# Fitting an antibody Fv to the Vibrio antitoxin YwqK

The site on the Vibrio antitoxin YwqK posed a problem of mixed chemistry. Acidic side chains, which are costly to strip of water, lay among aromatic and aliphatic ones, and a binder had to accommodate both.

Target sequence, possibly a single domain: MIMRVTEEELEFEDDALIYNGGLFTGVVFSTYSNGTLREEHSYVNGFLEGKCKEWHENGQLSKEWTQCSGNNSMLISQWYENSTCKSRGTYEHGVELNYIEWDKNGHLIEERELEVGSNLHQYLEKMRKLSAR

Starting Fv: VH: DVQLQESGPSLVKPSQTLSLTCSVTGDLIVVDSWSWIRKFPGNRLEYMGYVNYQIVSYYNPSLKSRISITRDTSKNQYYLDLNSVTTEDTATYYCANRKLVYWGQGTLVTVSA VL: DIVLTQSPATLSVTPGNSVSLSCRASQSVSKNLHWYQQKSHESPRLLIKYASTLESGIPSRFSGSGSGTDFTLSINSVETEDFGMYFCQQRRPPPATFGGGTKLEIK

Predicted structure:
Amino acid sequence: MIMRVTEEELEFEDDALIYNGGLFTGVVFSTYSNGTLREEHSYVNGFLEGKCKEWHENGQLSKEWTQCSGNNSMLISQWYENSTCKSRGTYEHGVELNYIEWDKNGHLIEERELEVGSNLHQYLEKMRKLSAR
Amino acid sequence: DVQLQESGPSLVKPSQTLSLTCSVTGDLIVVDSWSWIRKFPGNRLEYMGYVNYQIVSYYNPSLKSRISITRDTSKNQYYLDLNSVTTEDTATYYCANRKLVYWGQGTLVTVSA
Amino acid sequence: DIVLTQSPATLSVTPGNSVSLSCRASQSVSKNLHWYQQKSHESPRLLIKYASTLESGIPSRFSGSGSGTDFTLSINSVETEDFGMYFCQQRRPPPATFGGGTKLEIK
Repeated sequence: MIMRVTEEELEFEDDALIYNGGLFTGVVFSTYSNGTLREEHSYVNGFLEGKCKEWHENGQLSKEWTQCSGNNSMLISQWYENSTCKSRGTYEHGVELNYIEWDKNGHLIEERELEVGSNLHQYLEKMRKLSAR
Repeated sequence: DVQLQESGPSLVKPSQTLSLTCSVTGDLIVVDSWSWIRKFPGNRLEYMGYVNYQIVSYYNPSLKSRISITRDTSKNQYYLDLNSVTTEDTATYYCANRKLVYWGQGTLVTVSA
Repeated sequence: DIVLTQSPATLSVTPGNSVSLSCRASQSVSKNLHWYQQKSHESPRLLIKYASTLESGIPSRFSGSGSGTDFTLSINSVETEDFGMYFCQQRRPPPATFGGGTKLEIK
């Protein structure tokens, strides 16, 4: 059975979530004032890992990703309250690799790619080397 | 050394959205979690929330219905959006890292008709 | 929310004397209690983290003690540069909260 708790039931030690004196494994959720789900974030041993979802107040999914251990590559998708796609971005070690955003009618608003040679790209390459062991 | 600088409007009308930017120099924002704090007239401090290094935001429950904290790692900036402001949102706004070791200078935002 | 109650609200002291500032939490925060100084027109400055650990670069005349609900910031031999506001702060459990502050002023 997956443990489900609210933020009020948790303690923190630095960035790690603590429940009943130990590192938390389970799902942290919150609700809007009308009682509908706002977010569900999965944790393992005190840190984000696994499925993460967020919703608009009308119950439509607003954001979704799967948090990977070691901050490896992640796809983050977002939607408008009318369920049309708002954005997609890929991330590695917290660095945005690419990002694309549309308006509610599906027209492109913005597109970004990580600049080769930038400080952020150099940080990413450093982290990739450390991860490769 | 890490330095933080708030920027944005000093005057906002009631019912509008207050939007602030924190520019960070001296380190990449991807390595830390970043917060917003405000100080009301009368010296009361309120921790508003933060965006963590894993791009998840955490908000003070008192503000949760109208606050958004986001980041843009390519600009090395993070942002505060506070919707539907009233005169009670008049305060000095600070950006800081999550552990509140590095602080910006603060920016006074007045909400007035 | 955790309420942090600081006392006294104002503390008048002659430079050279020592003082203690109190912070009381509405429920246990263990050692997760931090102290900040804020002078006029400046940003807060971290003095003490985790109840008793002196932040790097802070003069040794500052010290902190306490655990659970009762915490004290002590300043031995107050200097003229020490006048200003002092806040306690906790981040666990969320949301993070601050005390109402103690004003340290010249007697």

All structures and binding effects described here were computed rather than measured. H: and L: mark the binder's heavy and light chains, each numbered sequentially, and unprefixed residues belong to the target. Each trial was built on, and compared with, the reference, meaning the best design up to that point.

## Trial 1: H:V56P

H:V56, in CDR-H2, rested against L48 and W65. Incorporating H:V56P was predicted to reduce affinity. No reliable pose emerged. Proline lacks an amide hydrogen and restricts the backbone, so it may have distorted the loop.

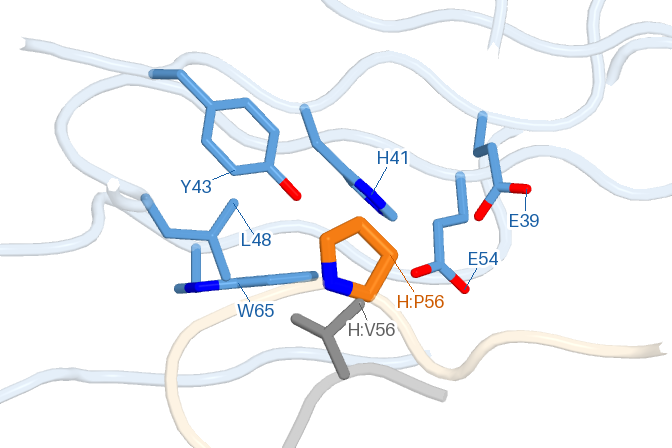
H:V56P laid onto the earlier design's pose near L48 and W65, with the old side chain gray, the new one orange and target residues blue. These views use one predicted model apiece and draw its polar contacts as dashes; the text follows the consensus of the predictions, so the two can differ.

## Trial 2: H:V30S

H:V30, in CDR-H1, touched the helical residues L120 and Y123. The H:V30S variant was modelled as a worse binder than the reference. Its placement was uncertain, but a small, polar serine would probably cover this nonpolar patch poorly.

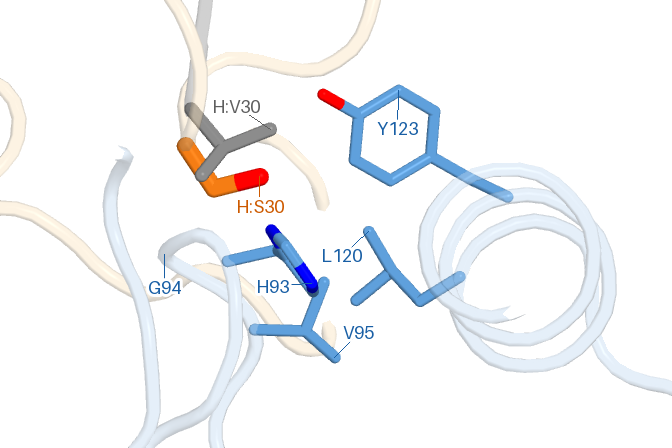
H:V30S near G94, L120 and Y123.

## Trial 3: L:R92V

L:R92, in CDR-L3, lay along E11, F12 and E13 and hydrogen-bonded to the F12 backbone. There was reason to expect that L:R92V made binding neither stronger nor weaker. Valine kept contact with E11 and F12, suggesting that the arginine's charge and hydrogen bond brought little net benefit. The reference kept arginine.

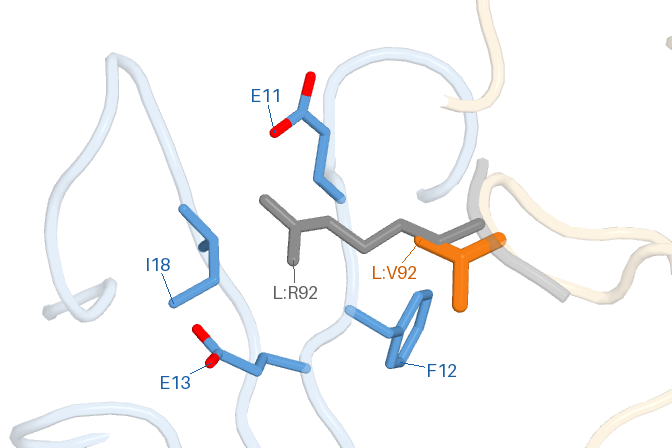
L:R92V beside E11, F12 and E13.

## Trial 4: H:L28S, H:V56Y and L:R92F

H:L28, in CDR-H1, met L120 and Y123, H:V56 met L48 and W65, and L:R92 ran along E11 to E13. With all three edited, the complex was predicted to form less readily. The model gave no dependable pose. Lost nonpolar surface or crowding by the new rings could have been responsible, but the edits could not be separated.

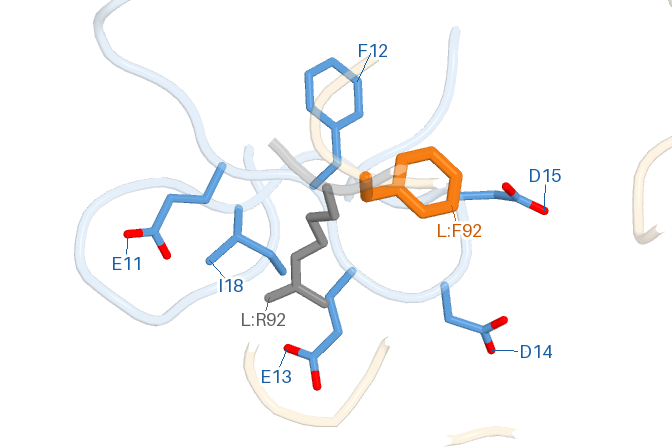
L:R92F near E11, F12 and E13.

## Trial 5: H:L28T

This edit replaced only the leucine facing L120 and Y123. Its computed consequence was weakened binding. The variant could not be placed with confidence. Threonine, like the serine tried before, is shorter and more polar than leucine, and plausibly left the helix less well covered.

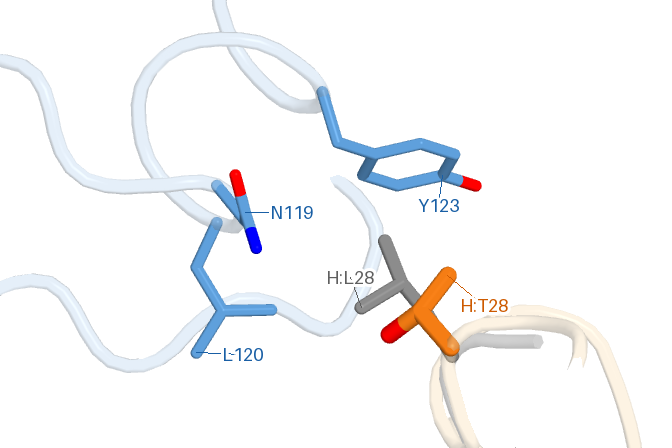
H:L28T near N119, L120 and Y123.

## Trial 6: H:V30T, H:V31M and H:Q54Y

Both CDR-H1 valines touched Y123, and H:V30 also reached L120. In CDR-H2, H:Q54 contacted L48 and Q67 and hydrogen-bonded to N71. Incorporating the three edits was predicted to lower affinity. The pose was unresolved. A hydroxyl at H:30 had again accompanied a setback, although either other edit might have caused it.

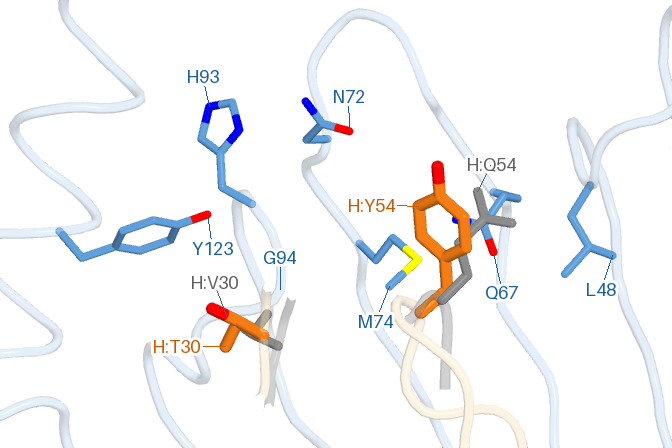
H:Q54Y and H:V30T with L48, Q67, G94 and Y123.

## Trial 7: H:Y58F

The hydroxyl of H:Y58, in CDR-H2, hydrogen-bonded to Y43. The H:Y58F variant was modelled as a better binder and became the reference. Phenylalanine gave up that bond and settled against E7 and F12. The backbone of framework residue H:I67 gained a hydrogen bond to R38, while some neighboring contacts shifted or lapsed. Without a hydroxyl to satisfy, the ring was presumably free to find a better fit.

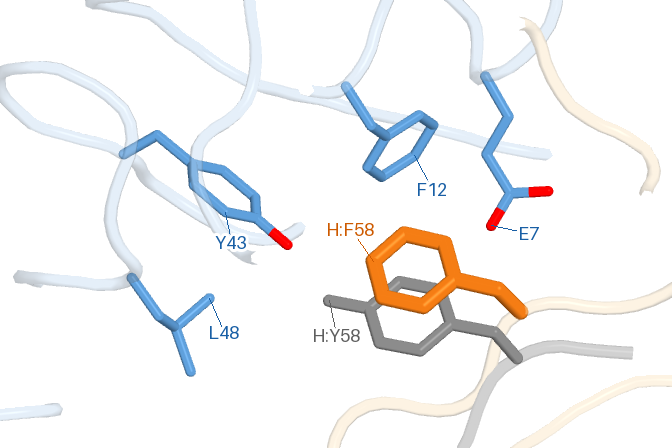
H:Y58F among E7, F12, Y43 and L48.

## Trial 8: H:Y50F

H:Y50, also in CDR-H2, only grazed F12. There was reason to expect that H:Y50F made binding much stronger, and it was carried forward. The new ring pressed against F12, as did H:R98 of CDR-H3, while L:P93 reached E11 and L:P94 reached L10. Removing the hydroxyl likely let the binder close around F12 without burying a polar group.

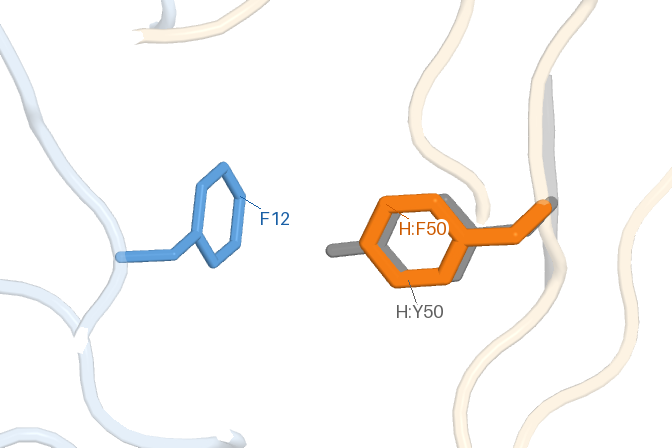
H:Y50F beside F12.

## Trial 9: H:F50Q

The next edit exchanged that ring against F12 for an amide. With H:F50Q, the complex was predicted to form less readily. Glutamine scarcely reached F12, and the contacts of H:R98 with F12 and L:P93 with E11 disappeared. Together with the tyrosine result, this pointed to a preference for a wholly nonpolar side chain.

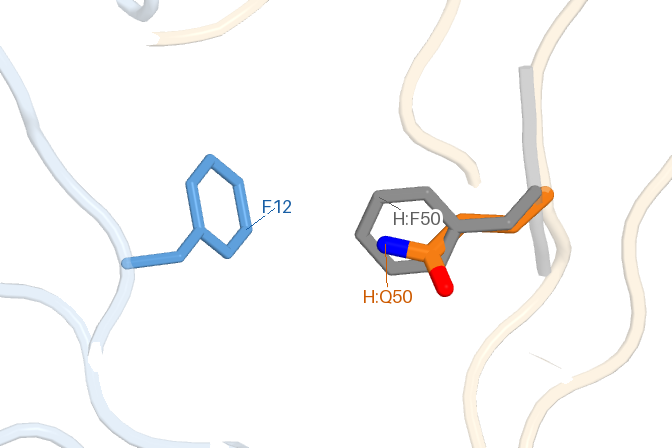
H:F50Q beside F12.

## Trial 10: H:S33Y

H:S33, in CDR-H1, had only marginal contact with D15. The computed consequence of H:S33Y was weakened binding. Tyrosine lay against D15, but H:Y53 lost its own contact there, and H:Q54 lost a hydrogen bond to the L48 backbone. The added bulk seemed to displace useful neighbors.

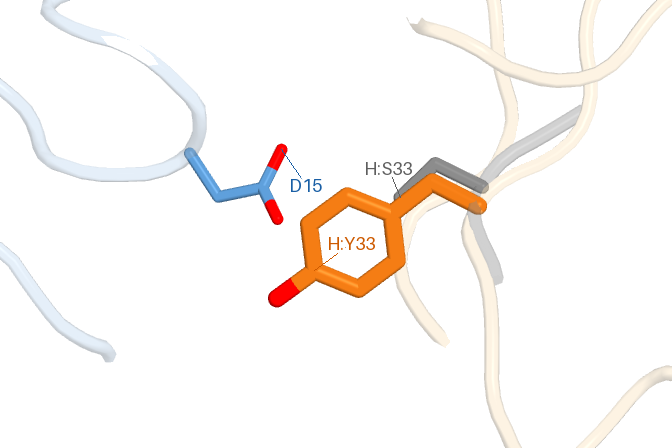
H:S33Y next to D15.

## Trial 11: H:V56I

In the reference, H:V56 now sat against H41 and L48. Incorporating H:V56I was predicted to leave affinity about the same. Isoleucine kept those contacts and added W65. The position apparently tolerated a slightly larger branched side chain without rewarding it, and valine stayed.

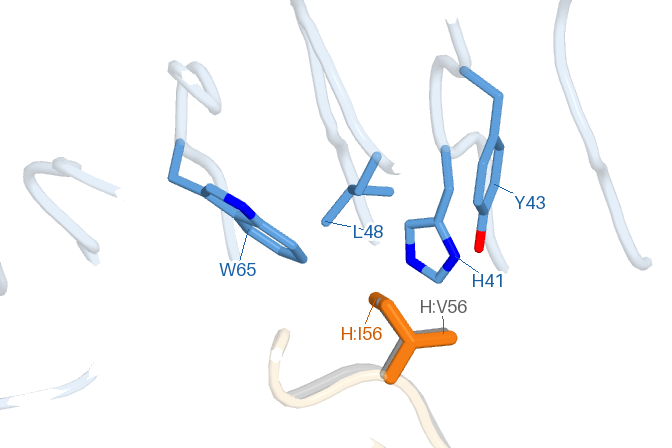
H:V56I with H41, L48 and W65.

## Trial 12: H:L28I

H:L28 by now touched N119 as well as L120 and Y123. The H:L28I variant was modelled as about as good a binder as the reference, which kept leucine. Isoleucine lost N119 but held the other two. Set against threonine, this suggested that nonpolar bulk mattered more than exact shape.

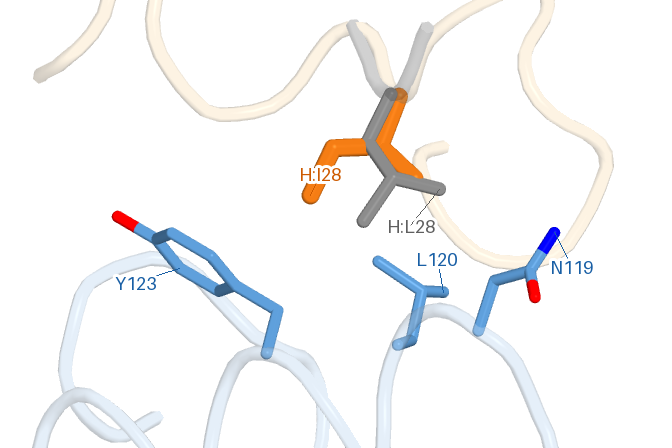
H:L28I with N119, L120 and Y123.

## Trial 13: H:I55T, H:Y59W and L:P94Y

In CDR-H2, H:I55 brushed K63 and H:Y59 brushed E7 and R38, while L:P94 in CDR-L3 contacted L10 and F12. There was reason to expect that the three edits made binding stronger, and all entered the reference.

Tryptophan lay against R38 and E39, its backbone hydrogen-bonding to E7. The new tyrosine kept F12 and bonded to E11 through its own backbone, while threonine still only brushed K63. In the framework, H:T73 bonded to the G94 backbone and H:S74 reached E96. These gains may have outweighed the losses, which included the H:K64 salt bridge to E7, but no single edit could be credited.

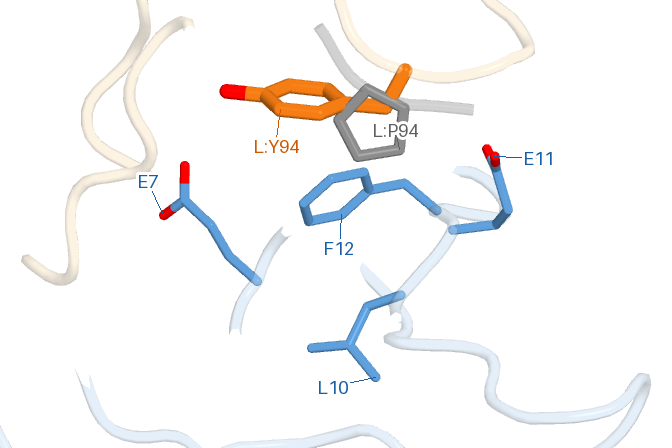
L:P94Y with L10, E11 and F12.

## Trial 14: H:F50Y, H:Q54N and H:V101D

H:F50 touched F12, H:Q54 hydrogen-bonded to N71 and the L48 backbone, and H:V101, in CDR-H3, had no stable target contact. With these edits, the complex was predicted to form far less readily. Tyrosine again only skimmed F12, the shorter asparagine bonded to Q67 instead, and aspartate found no steady partner. The restored hydroxyl was a likely contributor, given trial 8, although the others may have added to the loss.

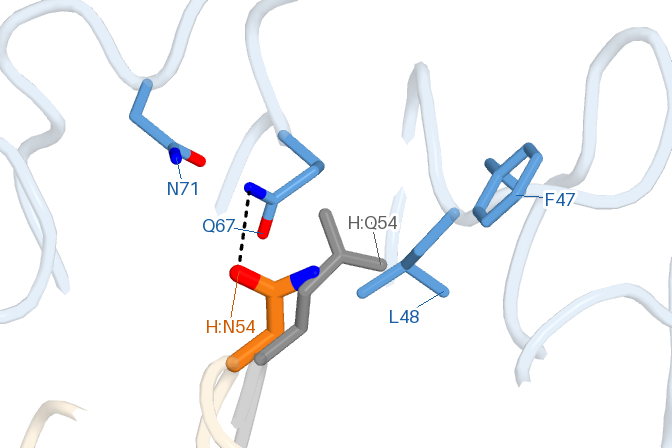
H:Q54N among F47, L48, Q67 and N71.

## Trial 15: H:T55V

H:T55 lay just within reach of K63. The computed consequence of H:T55V was weakened binding. Valine made no lasting target contact, and H:S74 lost E96. These sparse contacts did not explain the result, though a hydroxyl may have suited a largely exposed position better than a methyl.

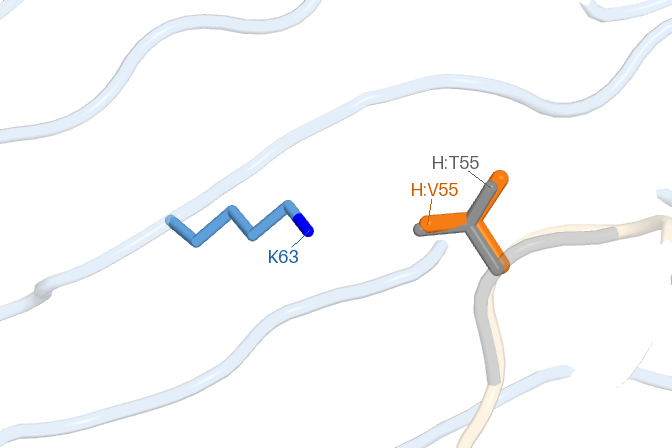
H:T55V near K63.

## Trial 16: H:S57R, H:F58Y and H:W59R

In CDR-H2, H:S57 grazed E7 and E39, H:F58 contacted E7, F12 and L17, and H:W59 engaged E7, R38 and E39. Incorporating these edits was predicted to reduce affinity sharply. H:R57 bonded to the D15 backbone, and H:R59 formed salt bridges with E7 and E39 but approached the like-charged R38. H:Y58 retained only F12, and H:Q54 left L48. The new ion pairs apparently could not offset repulsion and lost packing, although each edit's share was unknown.

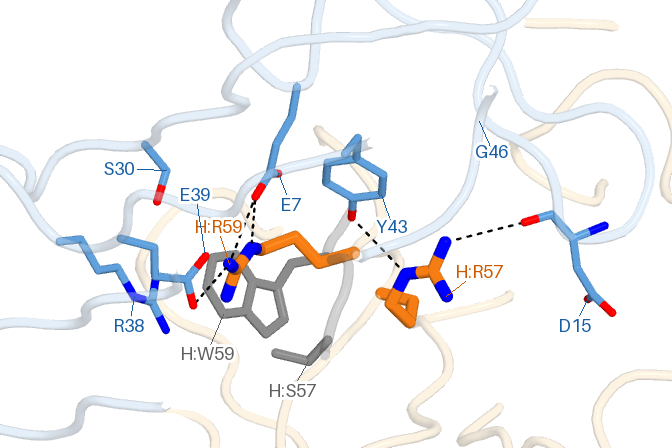
H:W59R and H:S57R with E7, D15, R38 and E39.

## The final design

The best design came from trial 13. It carried H:Y50F, H:I55T, H:Y58F, H:Y59W and L:P94Y, had a confidently modelled interface, and was predicted to bind far better than the start.

Final Fv: VH: DVQLQESGPSLVKPSQTLSLTCSVTGDLIVVDSWSWIRKFPGNRLEYMGFVNYQTVSFWNPSLKSRISITRDTSKNQYYLDLNSVTTEDTATYYCANRKLVYWGQGTLVTVSA VL: DIVLTQSPATLSVTPGNSVSLSCRASQSVSKNLHWYQQKSHESPRLLIKYASTLESGIPSRFSGSGSGTDFTLSINSVETEDFGMYFCQQRRPYPATFGGGTKLEIK

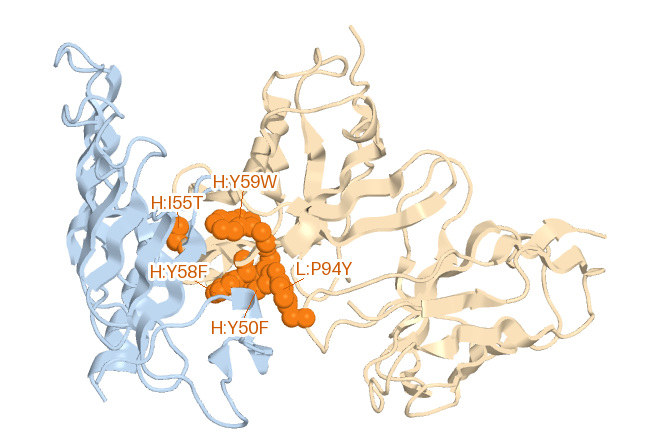
The whole final complex, with the target pale blue, the binder pale orange and side chains that differ from the start as orange spheres.

## What the target wanted from a binder

The predictions favored a nonpolar enclosure for F12, with phenylalanine rather than tyrosine at H:50 and H:58. They also favored aliphatic side chains elsewhere: leucine or isoleucine at H:28 and valine at H:30 against the helix bearing Y123, and valine or isoleucine at H:56 against L48. Threonine was preferred to valine at H:55, while H:W59 and L:Y94 were supported only as part of a group. H:Q54 bonding to L48 and N71, and H:R98 pairing with D15, supplied polar contacts that were not tested alone.

The predictions argued against polar groups at H:28, H:30 and H:50, proline at H:56 and a bulky ring at H:33. Despite the site's acidity, neither the arginine at L:92 nor the variant with arginines added to CDR-H2 showed a predicted advantage.